# A nanobody against a bacterial DUF2971 domain-containing protein

This site asks a binder to cover a hydrophobic patch while negotiating the charges around it. On the target, a bacterial DUF2971 domain-containing protein, aromatic and leucine side chains lie among carboxylates and a few arginines, groups that are costly to strip of water without a partner.

Target sequence: MRLYHFTSQKYGLLALKQRRLKIARINELNDPFEFLGWNLRDKRVRAFMRNWKNERDREFGIVCFSRKWSHPMLWGHYAEKHHGMAIGFDVPDGNDTYHPVKYRRARLPAPSDREIISADVDDLLLTKFTAWRYESEYRCFSRLADSIHEGNLYFEAFTDELKPVEVIVGDRSTITRADLAEALGDALTHVTSYKARPAFGSFNVVRNKNDTLWR

Starting nanobody: EVKLVESGGGLVQPGGSLRLSCAASGFTVGSFSMAWYRQTPGKQRDLVADIKRNGSTDYGDSVKGRFTISRDNTKNTVYLQMNSLKPEDTAVYYCTARGFAPGSPLLEVESWGQGTQVTVSS

Predicted starting complex, target first:
Amino acid sequence: MRLYHFTSQKYGLLALKQRRLKIARINELNDPFEFLGWNLRDKRVRAFMRNWKNERDREFGIVCFSRKWSHPMLWGHYAEKHHGMAIGFDVPDGNDTYHPVKYRRARLPAPSDREIISADVDDLLLTKFTAWRYESEYRCFSRLADSIHEGNLYFEAFTDELKPVEVIVGDRSTITRADLAEALGDALTHVTSYKARPAFGSFNVVRNKNDTLWR
Amino acid sequence: EVKLVESGGGLVQPGGSLRLSCAASGFTVGSFSMAWYRQTPGKQRDLVADIKRNGSTDYGDSVKGRFTISRDNTKNTVYLQMNSLKPEDTAVYYCTARGFAPGSPLLEVESWGQGTQVTVSS
């Protein structure tokens, strides 16, 4: 299957040049609804989740993908307001690393009348409110100890399990064909690239087939 | 179910070579950190070599330059090429895998094979 990682212009070019994606730390996730898939009326649940987030921030991180690239909210929220890019990766079918997010209208029940353990959080990690269903999100969870690290930053390398095949440059991007060719280098010459634009007749982002508009 | 099966052990003379294989099932070797450990009777298991998800490798000091860890993702198999074997390399060799369990994104697992005997003697 193909998954898309949305990123800014700068970090997108760096990811391609360095053959890796940045891993997001748990405490770098600024969405106030991240990991709030449980009912939080119970103070015990709230205290557990605060401690859990702090402990797990040292142990693992997340790389987020979308099954789709045509939804305008993806570009608005995750690609620097259409200035960035989407990087398409071929991921083997039947993989055990990339998990689909489930979308629900109501929060999940937290464990009651017993102690909460880390195993209880598994469903929570893959649950979002149904208003976010347009993302068609997949998550990769990475152990920081096994990842490439540089200072406080962690990265997933490109591999046969994470193979870049497509780069879609945003409508408002200043990335040139030469900028992208330099970042891809000789190792990624197989990657298909094109510029996006708003569709003329729908609320989708589409390929700009006029290649003269992308220099 | 995560499973590891070692093969390729045996009896070899000093200075000889062996290639150990570790066939994996229930997971993709490219998604896990894979390693070889060895154990002599009455001692703790020692790290021989590891290969991380990103392909980077490390070796125990006593085997550097003689042993090479590698993997083949198409065969879902990890190898240990052992050259210039010495009597002190005599041990049971174990393949290991560390990663997240299939279908459970944060359940960490550490799996061990049954081991394969390597004996280096005249």
């Amino acid at each position: 299957m193909r998954l898309y990682h949305f990123t800014s212009q700068k970090y997108g070019l760096l990811a391609l040049k360095q053959r890796r994606l940045k891993i997001a730390r748990i405490n770098e996730l600024n969405d106030p609804f991240e990991f709030l898939g449980w009912n939080l009326r119970d103070k015990r649940v709230r205290a557990f989740m605060r401690n859990w987030k702090n402990e797990r921030d040292r142990e693992f991180g997340i790389v987020c993908f979308s099954r789709k690239w045509s939804h305008p909210m993806l570009w608005g929220h995750y690609a620097e307001k259409h200035h960035g890019m989407a990087i398409g990766f071929d991921v083997p079918d039947g993989n055990d690393t990339y998990h689909p997010v489930k979308y629900r209208r109501a929060r999940l029940p937290a464990p009651s009348d017993r102690e909460i353990i880390s195993a209880d959080v598994d469903d929570l990690l893959l649950t979002k409110f149904t208003a976010w269903r347009y993302e068609s999100e997949y998550r990769c969870f990475s152990r920081l100890a096994d990842s490439i690290h540089e200072g406080n930053l962690y990265f997933e390398a490109f591999t046969d399990e994470l193979k870049p095949v497509e780069v879609i440059v945003g409508d408002r991007s200043t990335i040139t064909r030469a900028d992208l060719a330099e970042a891809l280098g000789d190792a990624l010459t197989h990657v298909t690239s094109y510029k996006a634009r708003p569709a003329f007749g729908s609320f989708n982002v589409v390929r700009n087939k006029n290649d003269t508009l992308w220099r | 179910e995560v499973k590891l099966v070692e093969s390729g052990g045996g009896l070899v003379q000093p200075g000889g070579s062996l290639r150990l294989s570790c066939a994996a099932s229930g997971f993709t070797v490219g998604s896990f950190s894979m390693a070889w450990y060895r154990q002599t009777p009455g001692k703790q298991r020692d790290l021989v070599a590891d290969i991380k998800r990103n392909g980077s490798t490390d070796y125990g000091d006593s085997v550097k330059g003689r042993f090479t860890i590698s993997r083949d993702n198409t065969k879902n198999t990890v190898y240990l090429q052992m050259n210039s074997l010495k009597p002190e390399d005599t041990a049971v060799y174990y393949c290991t895998a560390r990663g997240f369990a299939p279908g459970s994104p944060l359940l960490e697992v550490e799996s061990w094979g049954q081991g394969t005997q390597v004996t280096v003697s005249s």

Nothing here is measured; structures and outcomes are all computed. Numbering is sequential along each chain and follows no antibody scheme.

In the starting model, the binder's CDR3 covers the hydrophobic patch, while CDR1 and CDR2 face mostly acidic residues. Each mutant is built on the current lead, the best design so far.

## CDR1, CDR2 and the acidic rim

R53→T replaces a CDR2 arginine that forms a salt bridge with target E156. Per the model, it probably impairs recognition, and the starting design stays. The mutant cannot be placed reliably, but threonine is short and neutral, so losing the bridge is a plausible cause.

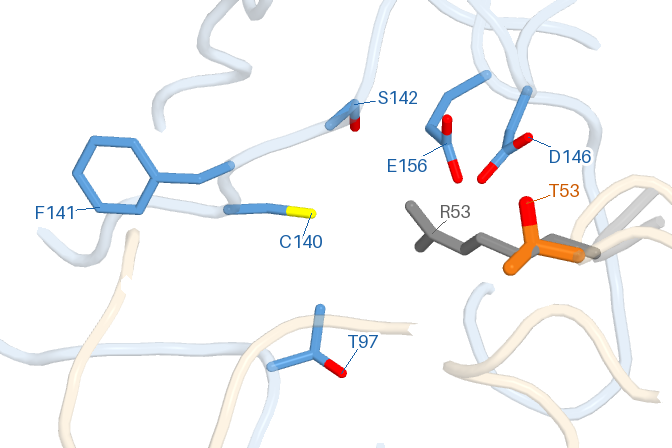
R53→T near target T97, C140, F141, S142, D146 and E156, with the old side chain gray, the new one orange and target residues blue. Only one of the repeated predictions is pictured each time, with dashes for its possible hydrogen bonds; some don't hold up in repeat predictions, and the text doesn't count them.

S33→D + R98→T changes a CDR1 serine hydrogen-bonded to target D146 and a CDR3 arginine close to the like charge of target R143. Against the current lead, the pair likely loses on binding and is dropped. No dependable complex emerges. An aspartate facing target D146 may be repelled, though either replacement could be responsible.

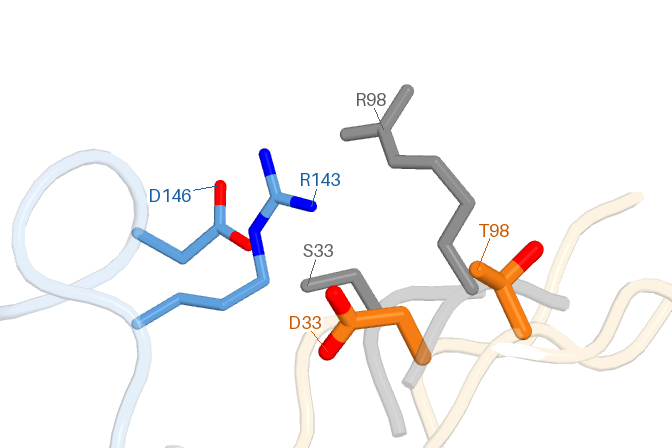
S33→D + R98→T beside target R143 and D146.

## CDR3 and the hydrophobic patch

F100→L alters a CDR3 ring that rests against the target strand at F141, S142 and R143. In silico it looks like an upgrade, and it becomes the current lead. Leucine keeps those contacts and adds target F60, while binder P105 reaches target D122 and binder L106 reaches target R56. The smaller side chain probably lets the whole loop settle more snugly.

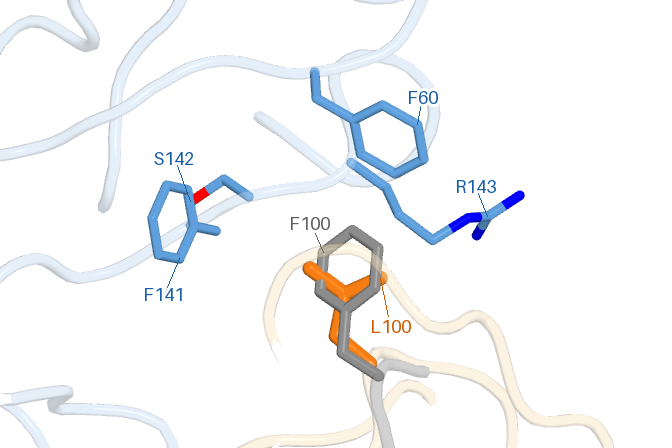
F100→L among target F60, F141, S142 and R143.

S104→R replaces a CDR3 serine that now only grazes target H99. The mutant is predicted to associate about as readily as the current lead, so it is not kept. Arginine lies against target A119 and forms a salt bridge with target D122. Desolvating and ordering such a flexible side chain may cost what the bridge repays.

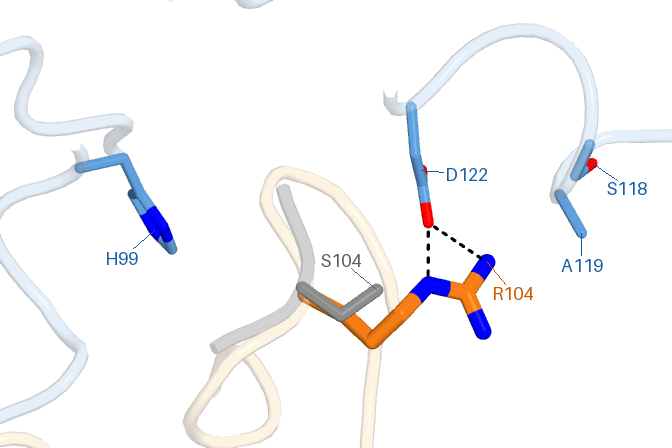
S104→R with target H99, S118, A119 and D122.

R53→Y + G103→L changes the partner of target E156 and a CDR3 glycine that skims target D96 and H99. Predicted affinity worsens sharply, and neither is retained. The model finds no trustworthy arrangement. Tyrosine, like threonine, cannot supply the salt bridge, and leucine may also crowd the loop, but their shares cannot be separated.

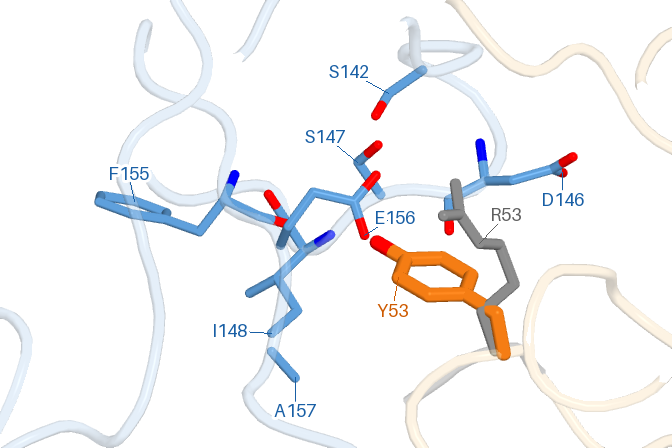
R53→Y, overlaid on the earlier design's pose, with target S142, D146, S147, I148, F155, E156 and A157.

S104→N returns to the serine at the edge of target H99. This mutant is modelled as a worse binder than the current lead and is set aside. Asparagine makes the same faint contact, so the contacts do not explain the loss.

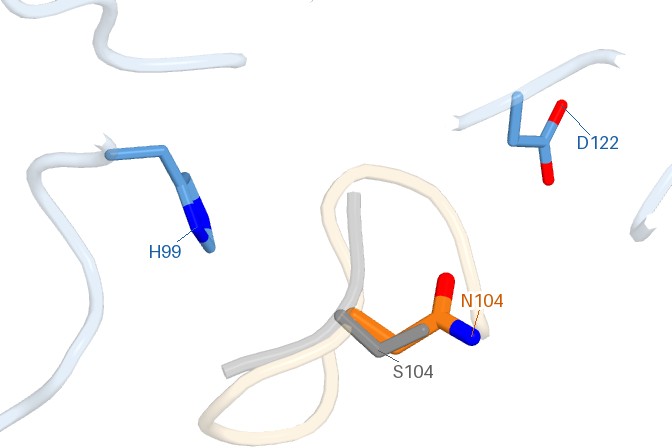
S104→N near target H99 and D122.

G99→N adds a side chain to a CDR3 glycine that just brushes target R143. The model says it probably impairs recognition severely, so glycine stays. With no reliable structure, we can only infer that the loop lacks room here or needs a backbone conformation that favors glycine.

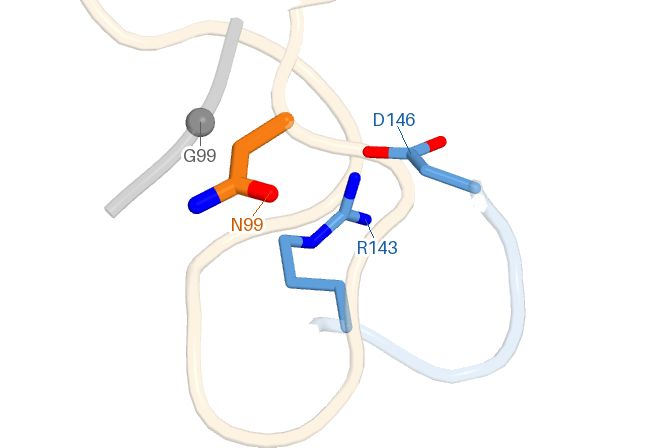
G99→N, overlaid on the earlier design's pose, beside target R143 and D146.

P105→L replaces a CDR3 proline seated against target D122, L126 and F141. It likely loses to the current lead on binding and is discarded. Yet leucine keeps those neighbors and adds target H99 and L125, and the backbone of binder G103 gains a hydrogen bond to target D96. Proline's restraint on the loop may be worth more than the extra contact.

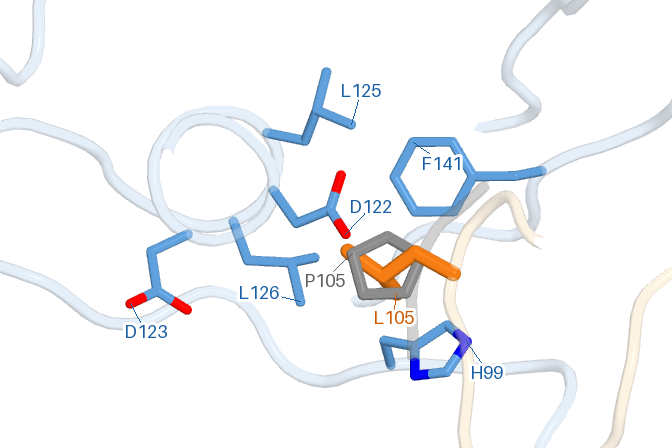
P105→L among target H99, D122, D123, L125, L126 and F141.

## The polar margins

P102→Q + E108→D changes two CDR3 residues: a proline lightly touching target D96, and a glutamate that leans on target F60 and R143 and pairs with the latter's charge. Computationally this looks like a downgrade, and the lead is unchanged. Glutamine only skims target N95 and D96, while aspartate keeps the salt bridge but loses the packing. Binder L100 also slips off target R143, although binder S31 gains a hydrogen bond to target E161. Looser packing or a floppier loop could each account for the result.

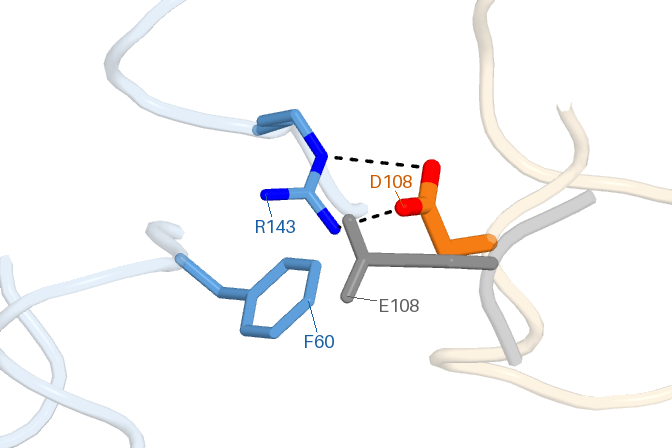
E108→D beside target F60 and R143.

N54→S + S104→R alters a CDR2 asparagine in marginal contact with target I148, A157 and T159, along with the serine near target H99. The mutant is expected to associate more readily than the current lead, and both replacements carry forward. Binder S54 settles against target I148, while R104 merely grazes target H99 in this model. Since S104→R alone ties, the gain probably depends on the smaller residue at 54, alone or together with the arginine.

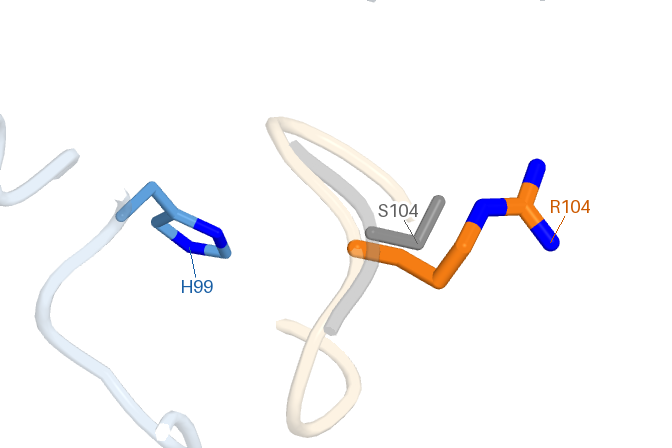
S104→R next to target H99.

## CDR1 and the CDR3 loop

R98→P removes the CDR3 arginine that lies against target R143 despite their matching charges. Computed affinity falls steeply, and arginine is retained. The mutant has no convincing placement. Any relief from repulsion seems outweighed, perhaps because proline distorts the base of the loop or because the long side chain supplies useful packing.

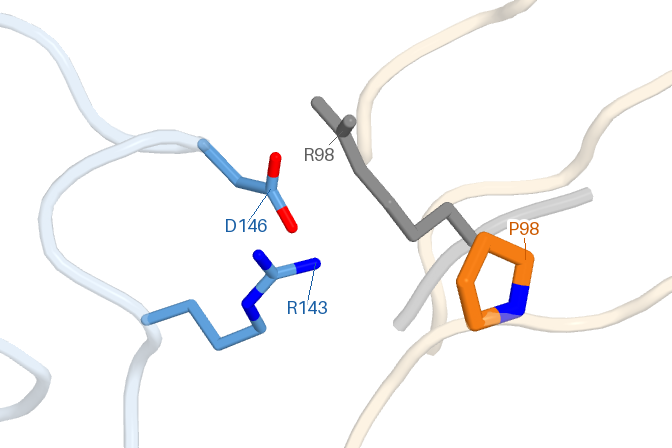
R98→P near target R143 and D146.

T28→R replaces a CDR1 threonine resting on target E161. The mutant is predicted to be a better binder and becomes the current lead. Arginine forms salt bridges with target D96 and E161, hydrogen-bonds to target T97 and lies against target P92. Its reach and positive charge appear to suit the gap between these carboxylates.

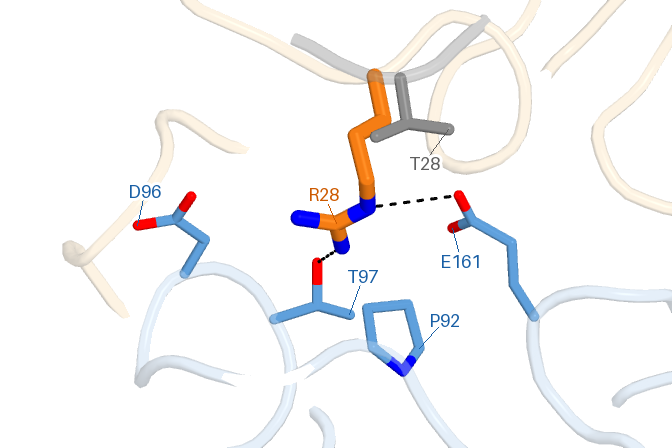
T28→R among target P92, D96, T97 and E161.

G99→D puts a carboxylate on the glycine bordering target R143. Per the model, recognition probably suffers badly, and the lead stands. Aspartate makes no salt bridge with that arginine, and the nanobody shifts. Binder L100 leaves target F60 and F141, and binder R28 loses its packing against target E161. New contacts from binder S31 to target E161 and binder K52 to target D146 apparently do not compensate. As with asparagine, the likely trouble is giving up glycine's small size or backbone freedom.

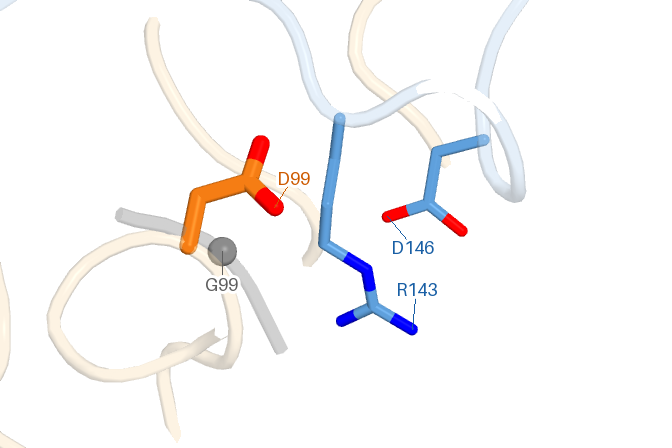
G99→D beside target R143 and D146.

P102→T changes the CDR3 proline that now sits against target D96. Against the current lead it likely loses on binding, so proline stays. Threonine only brushes target N95 and D96, and the backbone hydrogen bond between binder G103 and target D96 disappears, though binder S31 gains a bond to target E161. Proline probably holds the neighboring backbone in position.

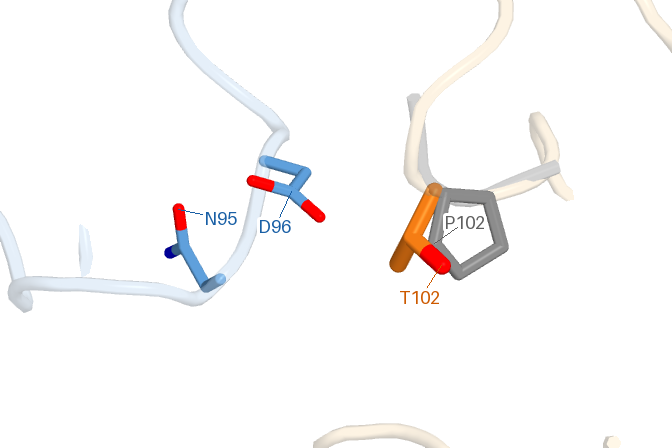
P102→T with target N95 and D96.

R104→S takes away a CDR3 arginine that, in the current lead, lies along target D122 and forms a salt bridge with it. In silico this looks like a wash, and the lead keeps arginine. Serine makes only glancing contact with target H99. The bridge again seems to add little, which supports crediting N54→S for the earlier paired gain.

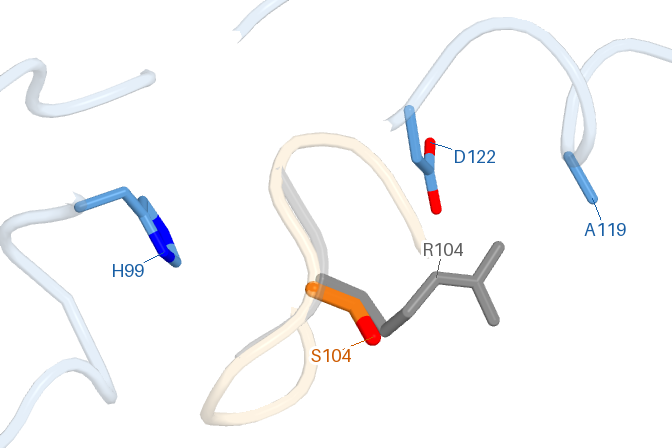
R104→S near target H99, A119 and D122.

R28→T + E108→D replaces the CDR1 arginine bridging target D96 and E161, and shortens the glutamate that contacts target F60 and R143 near the like charge of target E59. The mutant is modelled as a far worse binder and is dropped. Threonine scarcely reaches target E161, which gains a hydrogen bond from binder S31, while aspartate keeps both packing and salt bridge. Losing the arginine's network probably explains part of the fall, given its effect alone; E108→D is never tested separately.

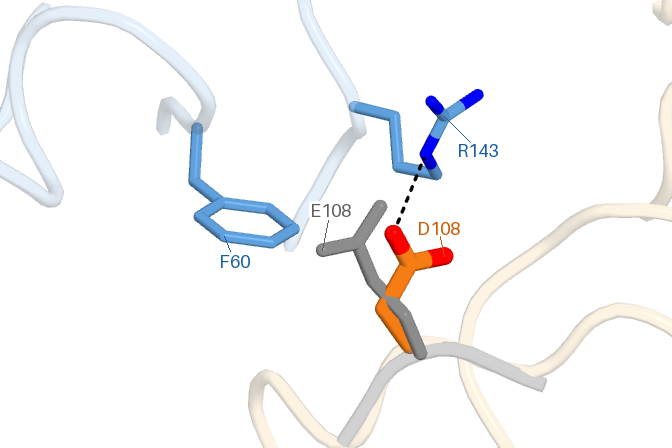
E108→D with target F60 and R143.

## The whole interface

The best design carries T28→R + N54→S + F100→L + S104→R. It is predicted to bind far better than the start, and its interface is modelled with confidence.

Final nanobody: EVKLVESGGGLVQPGGSLRLSCAASGFRVGSFSMAWYRQTPGKQRDLVADIKRSGSTDYGDSVKGRFTISRDNTKNTVYLQMNSLKPEDTAVYYCTARGLAPGRPLLEVESWGQGTQVTVSS

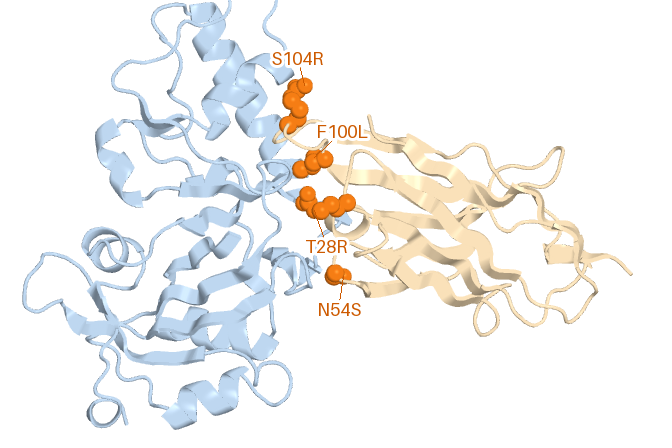
The final complex, with the target pale blue, the binder pale orange and side chains that differ from the start as orange spheres.

The predictions favor a compact hydrophobic CDR3, with binder L100, P105 and L106 together covering target W52, F60, L125, L126 and F141. Leucine is preferred to phenylalanine at 100, while L106 is never varied.

Around that core, they favor arginine at binder 28 for target D96 and E161, arginine at 53 for target E156, and probably a small serine at 54. Binder R98 is worth keeping and pairs with target D146 in the final model. Binder S33 and E108 meet target D146 and R143 respectively, though the case for keeping them rests on double mutants. Position 104 accepts serine or arginine but fares worse with asparagine.

The predictions argue against replacing binder G99, exchanging the prolines at 102 and 105, or introducing proline at 98. This target appears to want the shape of CDR3 preserved, with positive charges placed where they can reach its acidic rim.